Computed effects of successive substitutions in a minibinder against ferredoxin

The target is ferredoxin from Candidatus Woesearchaeota archaeon.

Target sequence: MAKKYKIVYNRTDCIGAGACATIYSQRWVMNSSDDRADLVGGKKVGSDPETWEVEFTEEELQSFLESAKVCPVEVIHIYELETGKKVC

Starting binder sequence: SFNFYNVSDEDGEFEYSIKEMKKYVKKHKKYRIVFDKVITKSKGYPNYKKSVKNLMKIFVRIIEEQQ

Predicted complex (target, then binder):
């Protein structure tokens, strides 16, 4: 079985720079209503802060990791599901 | 070739890398527009320089992979 990971995304604090959507447009789409990124396939798990999660397999890890590394406000975090280990 | 984005956080070196990145993306409109937006919106945040250096590295790789 492929290794599984989870995104934890704080949408409230997104500043709308758009780098994540440029790097990984399949999963990050800028919302024109509030100029924040939407996480495709995500589930909302909290509202204060507005928090979204999605599970993904290791095939997407490099792309998600790169999209997280370009965020100056660090709103995108990645965890390994089996262990709970924080990847970023 | 020399990687202009592999610089210290010293203001002179960092600003030099920004200048070189703008030249690099001049013909790549999509990446130029996003890079300018990132510089404008990210300035003043604690991770500004680190995130911008990561962005430059990743954009250069992606652009070169398209060629």
């Amino acid at each position: 079985m492929a290794k599984k990971y989870k995104i934890v995304y704080n949408r409230t604090d997104c500043i709308g720079a758009g780098a994540c959507a440029t790097i990984y447009s399949q999963r990050w789409v800028m919302n024109s209503s509030d100029d924040r990124a939407d996480l495709v396939g995500g589930k909302k798990v909290g509202s204060d802060p507005e928090t979204w999660e999605v599970e993904f397999t290791e095939e997407e890890l490099q792309s998600f990791l790169e999209s997280a590394k370009v965020c100056p406000v660090e709103v995108i975090h990645i965890y390994e599901l089996e262990t709970g280990k924080k990847v970023c | 070739s020399f990687n202009f984005y592999n610089v210290s956080d010293e203001d002179g070196e960092f600003e030099y890398s920004i200048k070189e990145m703008k030249k690099y993306v001049k013909k790549h409109k999509k990446y130029r527009i996003v890079f300018d937006k990132v510089i404008t919106k990210s300035k003043g945040y604690p991770n500004y320089k680190k995130s911008v250096k990561n962005l430059m590295k990743i954009f250069v790789r992606i652009i070169e992979e398209q060629q």

Every structure and every outcome described here comes from computation; no binding measurement enters the account.

Round 1 makes two substitutions in the starting binder, N47R + I62R. The binding call for N47R + I62R against the target is a predicted gain, and both are carried into the working design. Position 47 lies in the loop between the binder's helices 2 and 3, where N47 touches the target's P72 and E74 and hydrogen-bonds to E74. R47 still touches both, its side chain hydrogen-bonds to the backbone of K69 and C71, and its own backbone hydrogen-bonds with that of P72. On helix 3, I62 has no steady contact, whereas R62 lies against the target's I23 and hydrogen-bonds to its backbone. The long, polar arginines plausibly reach groups that the old side chains cannot, but the two effects are not separated.

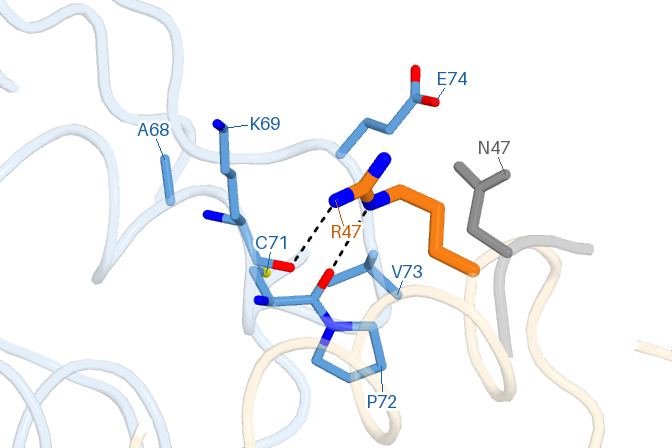
Close-up of N47R near the target's K69, C71, P72 and E74, with the old side chain in gray, the new one in orange and the target's residues in blue. Each close-up shows one of several predicted models, with close polar atoms joined by dashes; a bond that most other predictions lack is treated as absent in the text.

Round 2 tests V34L + S51Y. Flag on V34L + S51Y: possible large affinity loss, as predicted, so the working design keeps V34 and S51. V34, on helix 2, touches the target's T22; S51, on helix 3, sits against V70 and P72. The variant gives no reliable modelled placement, so there are no new contacts to compare. Both substitutions enlarge a side chain already at the interface, and one or both may lack room, though the pair cannot say which.

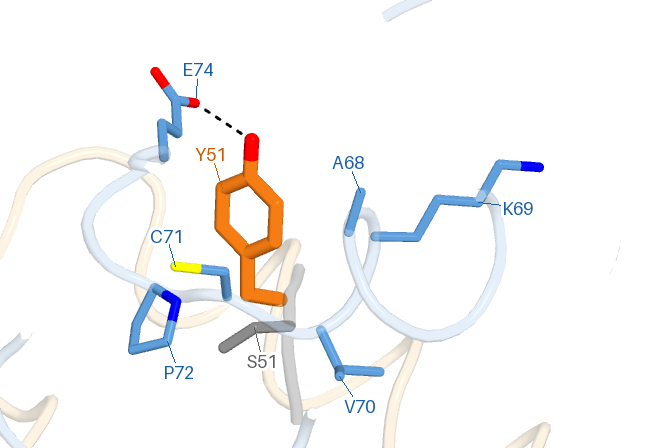
Close-up of S51Y near the target's K69, V70, P72 and E74.

Round 3 is a single substitution on helix 2, K37R. For the K37R variant, predicted affinity for the target relative to the working design stays about level, and K37 is retained. K37 forms a salt bridge with the target's D35. R37 keeps that salt bridge and adds a hydrogen bond from its side chain to the backbone of G16. Lysine and arginine carry the same positive charge, which probably accounts for how little changes.

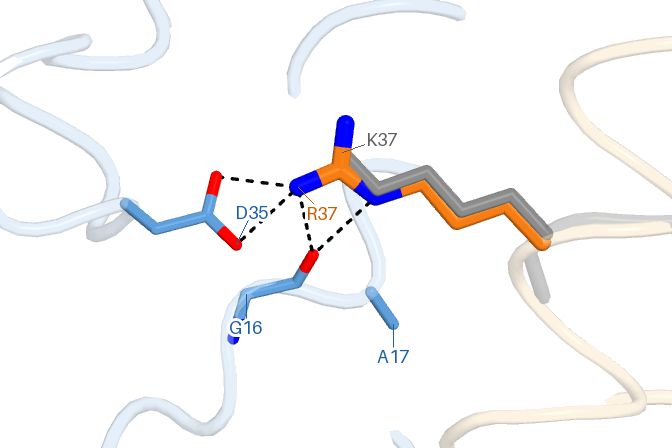
Close-up of K37R near the target's G16, A17 and D35.

Round 4 is V38L, one helical turn further along the same helix. The predicted affinity of the V38L variant for the target is higher than that of the working design, and L38 is carried forward. V38 touches the target's A19; L38 touches P72 instead. Around it, the binder's V34 gains contact with A19 and K37 with A17, while F59 loses T22. Because the substitution stands alone, the predicted gain belongs to it. The larger nonpolar side chain probably covers the nonpolar surface at P72 better.

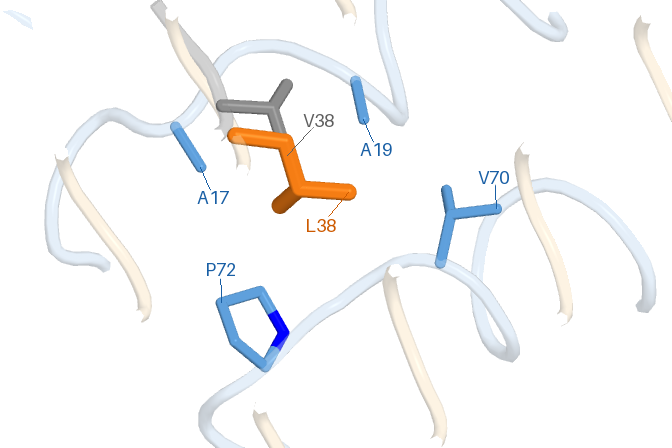
Close-up of V38L near the target's A17, A19, V70 and P72.

Round 5 combines S42K + R62Q. This pair probably impairs binding, and the predicted loss is large; S42 and R62 stay. S42, near the end of helix 2, touches the target's P72. R62 lies against I23, hydrogen-bonds to its backbone and forms a salt bridge with E66. The variant's pose is too uncertain to read contacts from. Glutamine has no charge with which to hold E66, which may contribute, but S42K could equally be at fault.

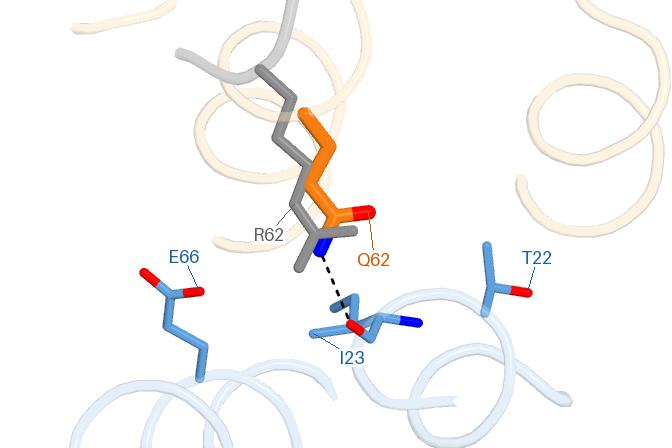
Close-up of R62Q near the target's T22, I23 and E66.

Round 6 combines K37F + R47N. It is binding to the target that is assessed, and the variant is predicted to bind about as strongly as the working design, which is left as it was. F37 gives up the salt bridge with the target's D35 and the hydrogen bond to the backbone of G16, and rests instead on I15, G16 and A17. N47 loses the salt bridge that R47 makes with E74, but still touches P72 and E74. Its side chain hydrogen-bonds to the backbone of C71, and its backbone to that of P72. Elsewhere, the binder's Y31 gains T22, K41 loses A17 and its salt bridge with D35, and L55 loses I23. New nonpolar contact may offset the lost charge pairing, although one substitution could be masking the other.

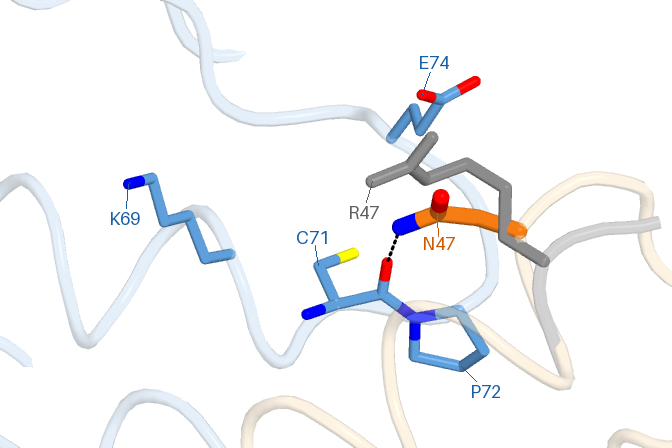
Close-up of R47N near the target's K69, C71, P72 and E74.

Round 7 combines S51Q + R61A, both on helix 3. The binding call for S51Q + R61A against the target is a large predicted loss, and neither is kept. Q51 holds on to the target's P72 but loses V70. R61 forms a salt bridge with E66, and A61 has no steady contact at all. The binder's K30 and Y31 gain T22 and L38 gains A17, while K41 loses A17, R47 loses P72 and N54 loses K69. Alanine cannot replace arginine's charge opposite E66, a likely part of the loss; the share due to S51Q is unknown.

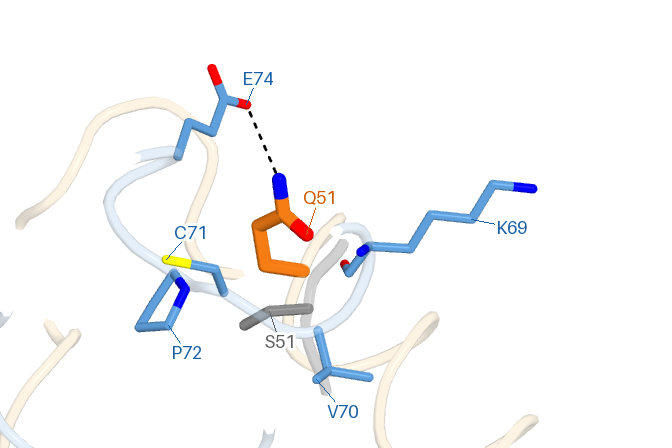
Close-up of S51Q near the target's K69, V70, C71, P72 and E74.

Round 8 returns to position 51 with S51W alone. Flag on S51W: possible affinity loss, and a large one by prediction. S51 therefore remains, touching the target's V70 and P72. No dependable placement is modelled for the tryptophan variant. Here the loss can be assigned to the one substitution, and the likeliest reason is size, since tryptophan is far larger than serine.

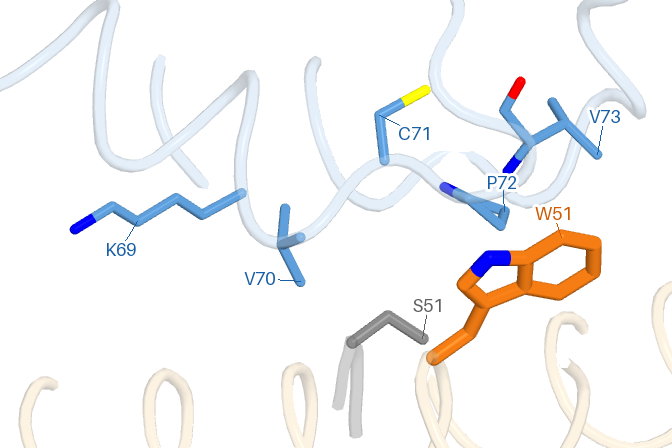
Close-up of S51W near the target's K69, V70, C71 and P72.

Round 9 combines K37R + L55M. For this variant, predicted affinity for the target relative to the working design falls sharply, and both substitutions are dropped. R37 keeps the salt bridge with the target's D35 and hydrogen-bonds to the backbone of G16 and A17, but no longer lies against A17. On helix 3, L55 touches I23 and V70; M55 touches both and A19 as well. F59 gains T22 and V34 loses A19. These contacts do not explain so large a loss. K37R alone is predicted to be nearly neutral in round 3, which points towards L55M without proving it.

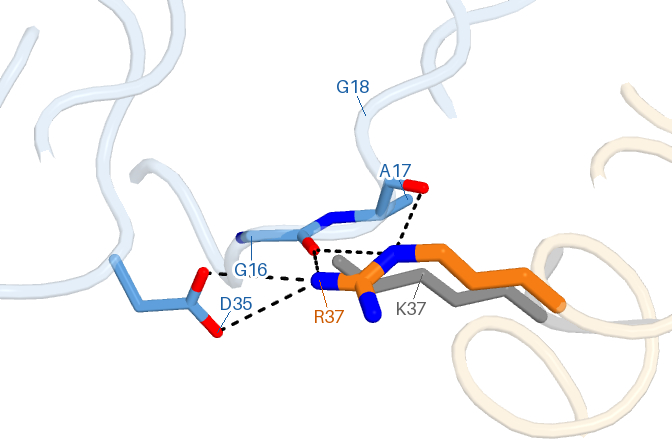
Close-up of K37R near the target's G16, A17, G18 and D35.

Round 10 is L38G. The predicted target affinity of the L38G variant is far lower than that of the working design, so L38 stays. L38 touches the target's P72, and the glycine variant yields no trustworthy pose. Glycine has no side chain to make that nonpolar contact, and it also tends to loosen a helix; either could underlie the loss. As a single substitution, it shows that position 38 matters to the prediction.

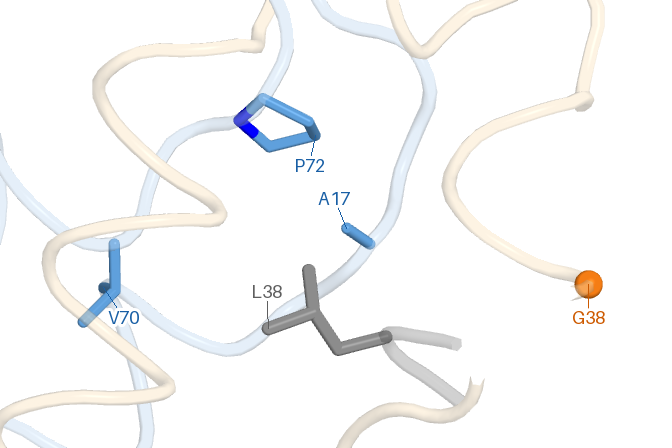
Close-up of L38G, with the variant laid onto the earlier design's pose, near the target's A17, V70 and P72.

Round 11 combines V34A + K37R on helix 2. The pair probably improves binding, by prediction, and both substitutions enter the working design. V34 touches the target's A19 and T22, whereas A34 keeps only T22. R37 repeats the contacts of K37: the salt bridge with D35, the hydrogen bond to the backbone of G16 and the contact with A17. Meanwhile the binder's L38 and L55 both gain A19, and F59 gains T22. The smaller alanine may make room for these neighbours to close in, though this round alone does not separate the two substitutions.

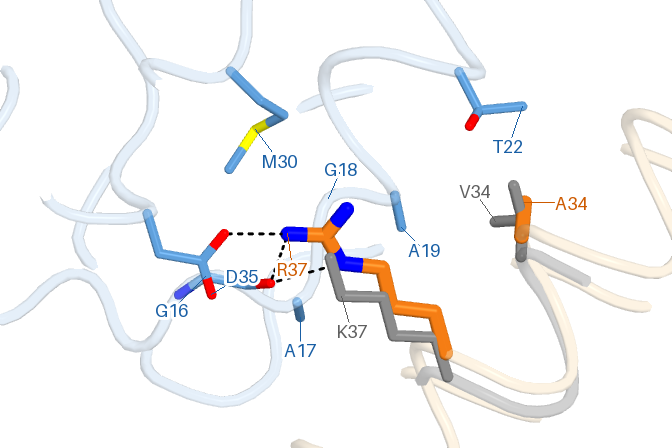
Close-up of V34A + K37R near the target's G16, A17, A19, T22 and D35.

Round 12 revisits position 34 with A34Q. It is binding to the target that is assessed, and the variant is predicted to bind about as strongly as the working design, which keeps A34. Q34 makes many more contacts than A34: it touches the target's G18, A19 and T22, and hydrogen-bonds to T22 and to the backbone of A17. R37 also gains a hydrogen bond to the backbone of A17. In exchange, L38 and L55 lose A19. The new polar contacts may simply be paid for by the lost nonpolar ones.

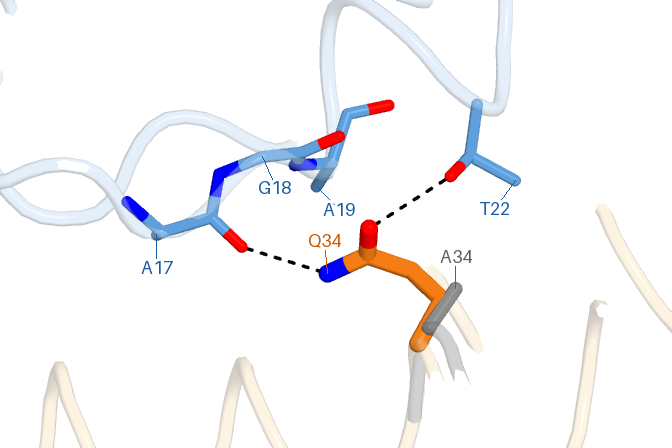
Close-up of A34Q near the target's A17, G18, A19 and T22.

Round 13 combines S51Y + R62N on helix 3. The binding call for S51Y + R62N against the target is a large predicted loss, and the working design is unchanged. Y51 touches the target's K69, V70, C71, P72 and E74 and hydrogen-bonds to E74, yet R47 loses both P72 and E74. N62 makes no steady contact, giving up I23 and the salt bridge with E66. F59 gains I23 and L38 loses A19. The bulky tyrosine may displace R47, but the loss of R62 could matter as much.

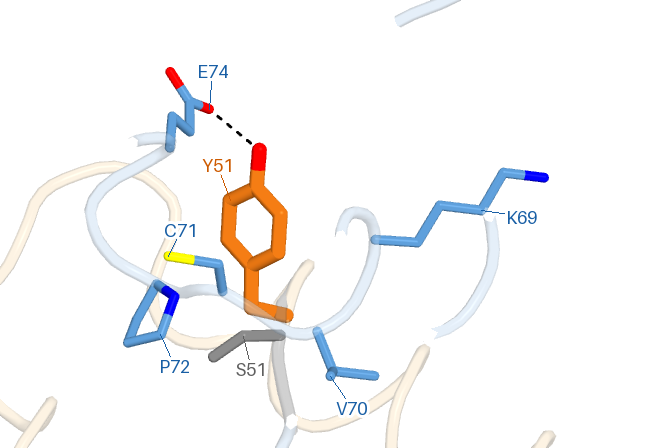
Close-up of S51Y near the target's K69, V70, C71, P72 and E74.

Round 14 is R37K, which restores the lysine. Flag on R37K: possible no-op for affinity, as predicted, and R37 is retained. K37 keeps the salt bridge with the target's D35 and the contact with A17, but loses the hydrogen bond to the backbone of G16. The conserved positive charge is probably what counts. This variant also equals round 11 without K37R, so the gain predicted there seems to come mostly from V34A.

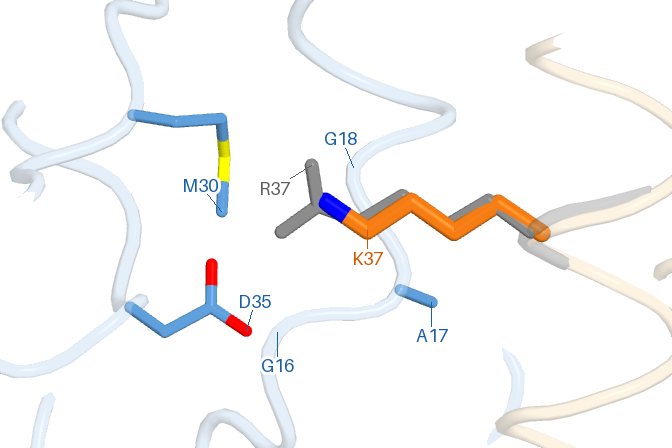
Close-up of R37K near the target's G16, A17, M30 and D35.

Round 15 combines R47I + F59Y. For this variant, predicted affinity for the target relative to the working design falls steeply, and both original residues stay. R47 touches the target's P72 and E74 and forms a salt bridge with E74; F59, on helix 3, touches T22. The variant has no well-defined modelled pose. Unlike arginine or asparagine, isoleucine has a side chain that can neither pair with E74 nor hydrogen-bond, a plausible cause, though F59Y is not excluded.

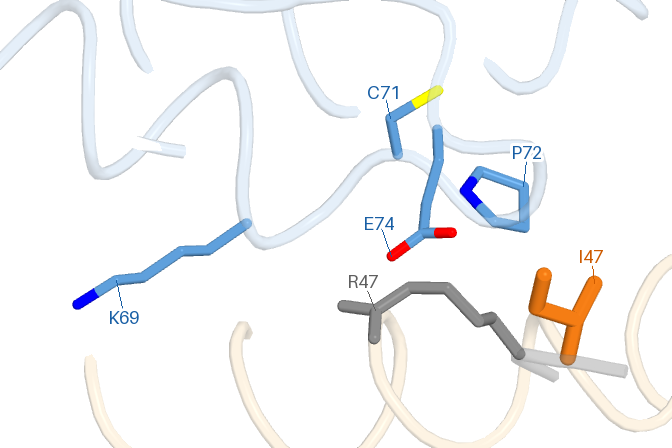
Close-up of R47I, with the variant laid onto the earlier design's pose, near the target's K69, C71, P72 and E74.

Round 16 combines K30R + K41E on helix 2. The variant's predicted target affinity is much lower than that of the working design, and neither substitution is adopted. R30 keeps the contact of K30 with the target's T22 and adds a hydrogen bond to its backbone. K41 touches G16 and A17 and forms a salt bridge with D35; E41 keeps only A17. Glutamate places a negative charge near the negative D35, so K41E is the likelier culprit, although the pair is not separated.

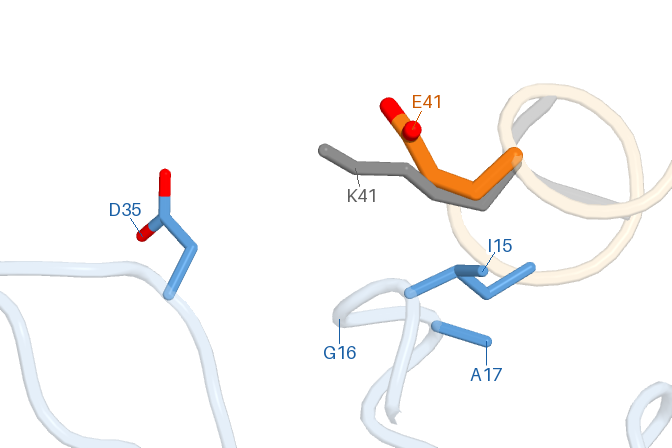
Close-up of K41E near the target's I15, G16, A17 and D35.

The best design overall is the one reached in round 11, which carries N47R, I62R, V38L, V34A and K37R and is predicted to bind far better than the starting binder.

Final binder sequence: SFNFYNVSDEDGEFEYSIKEMKKYVKKHKKYRIAFDRLITKSKGYPRYKKSVKNLMKIFVRRIEEQQ

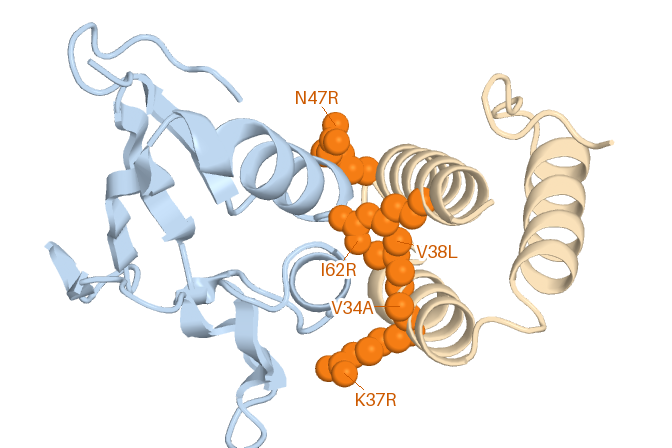
The whole final complex, with the target in pale blue, the binder in pale orange and the side chains that differ from the start as orange spheres.

Taken together, the predictions favor a binder that sets positive charge against the target's acids and small or nonpolar side chains against the surface between them. On helix 2, position 37 accepts lysine or arginine equally, near D35, and even phenylalanine appears tolerated in combination. K41 faces the same acid and should stay positive. On helix 3, R61 and R62 both pair with E66, and each round that removes one of them is a predicted loss, though always alongside another substitution. In the loop, R47 suits P72 and E74; asparagine seems acceptable, while isoleucine appears in a losing pair.

Among the nonpolar positions, 38 favors leucine over valine and does not tolerate glycine, the clearest lesson here because each change is made alone. Position 34 favors alanine, with glutamine about equal. L55, against A19, I23 and V70, is best left alone, since methionine appears only in a losing pair. Position 51, against V70 and P72, should stay a small serine: tryptophan alone is a large predicted loss, and tyrosine and glutamine occur only in losing combinations. The main things to avoid are bulk at 51, negative charge near D35, and judging a substitution by its number of contacts, since Y51 gains many in a variant predicted to be far worse.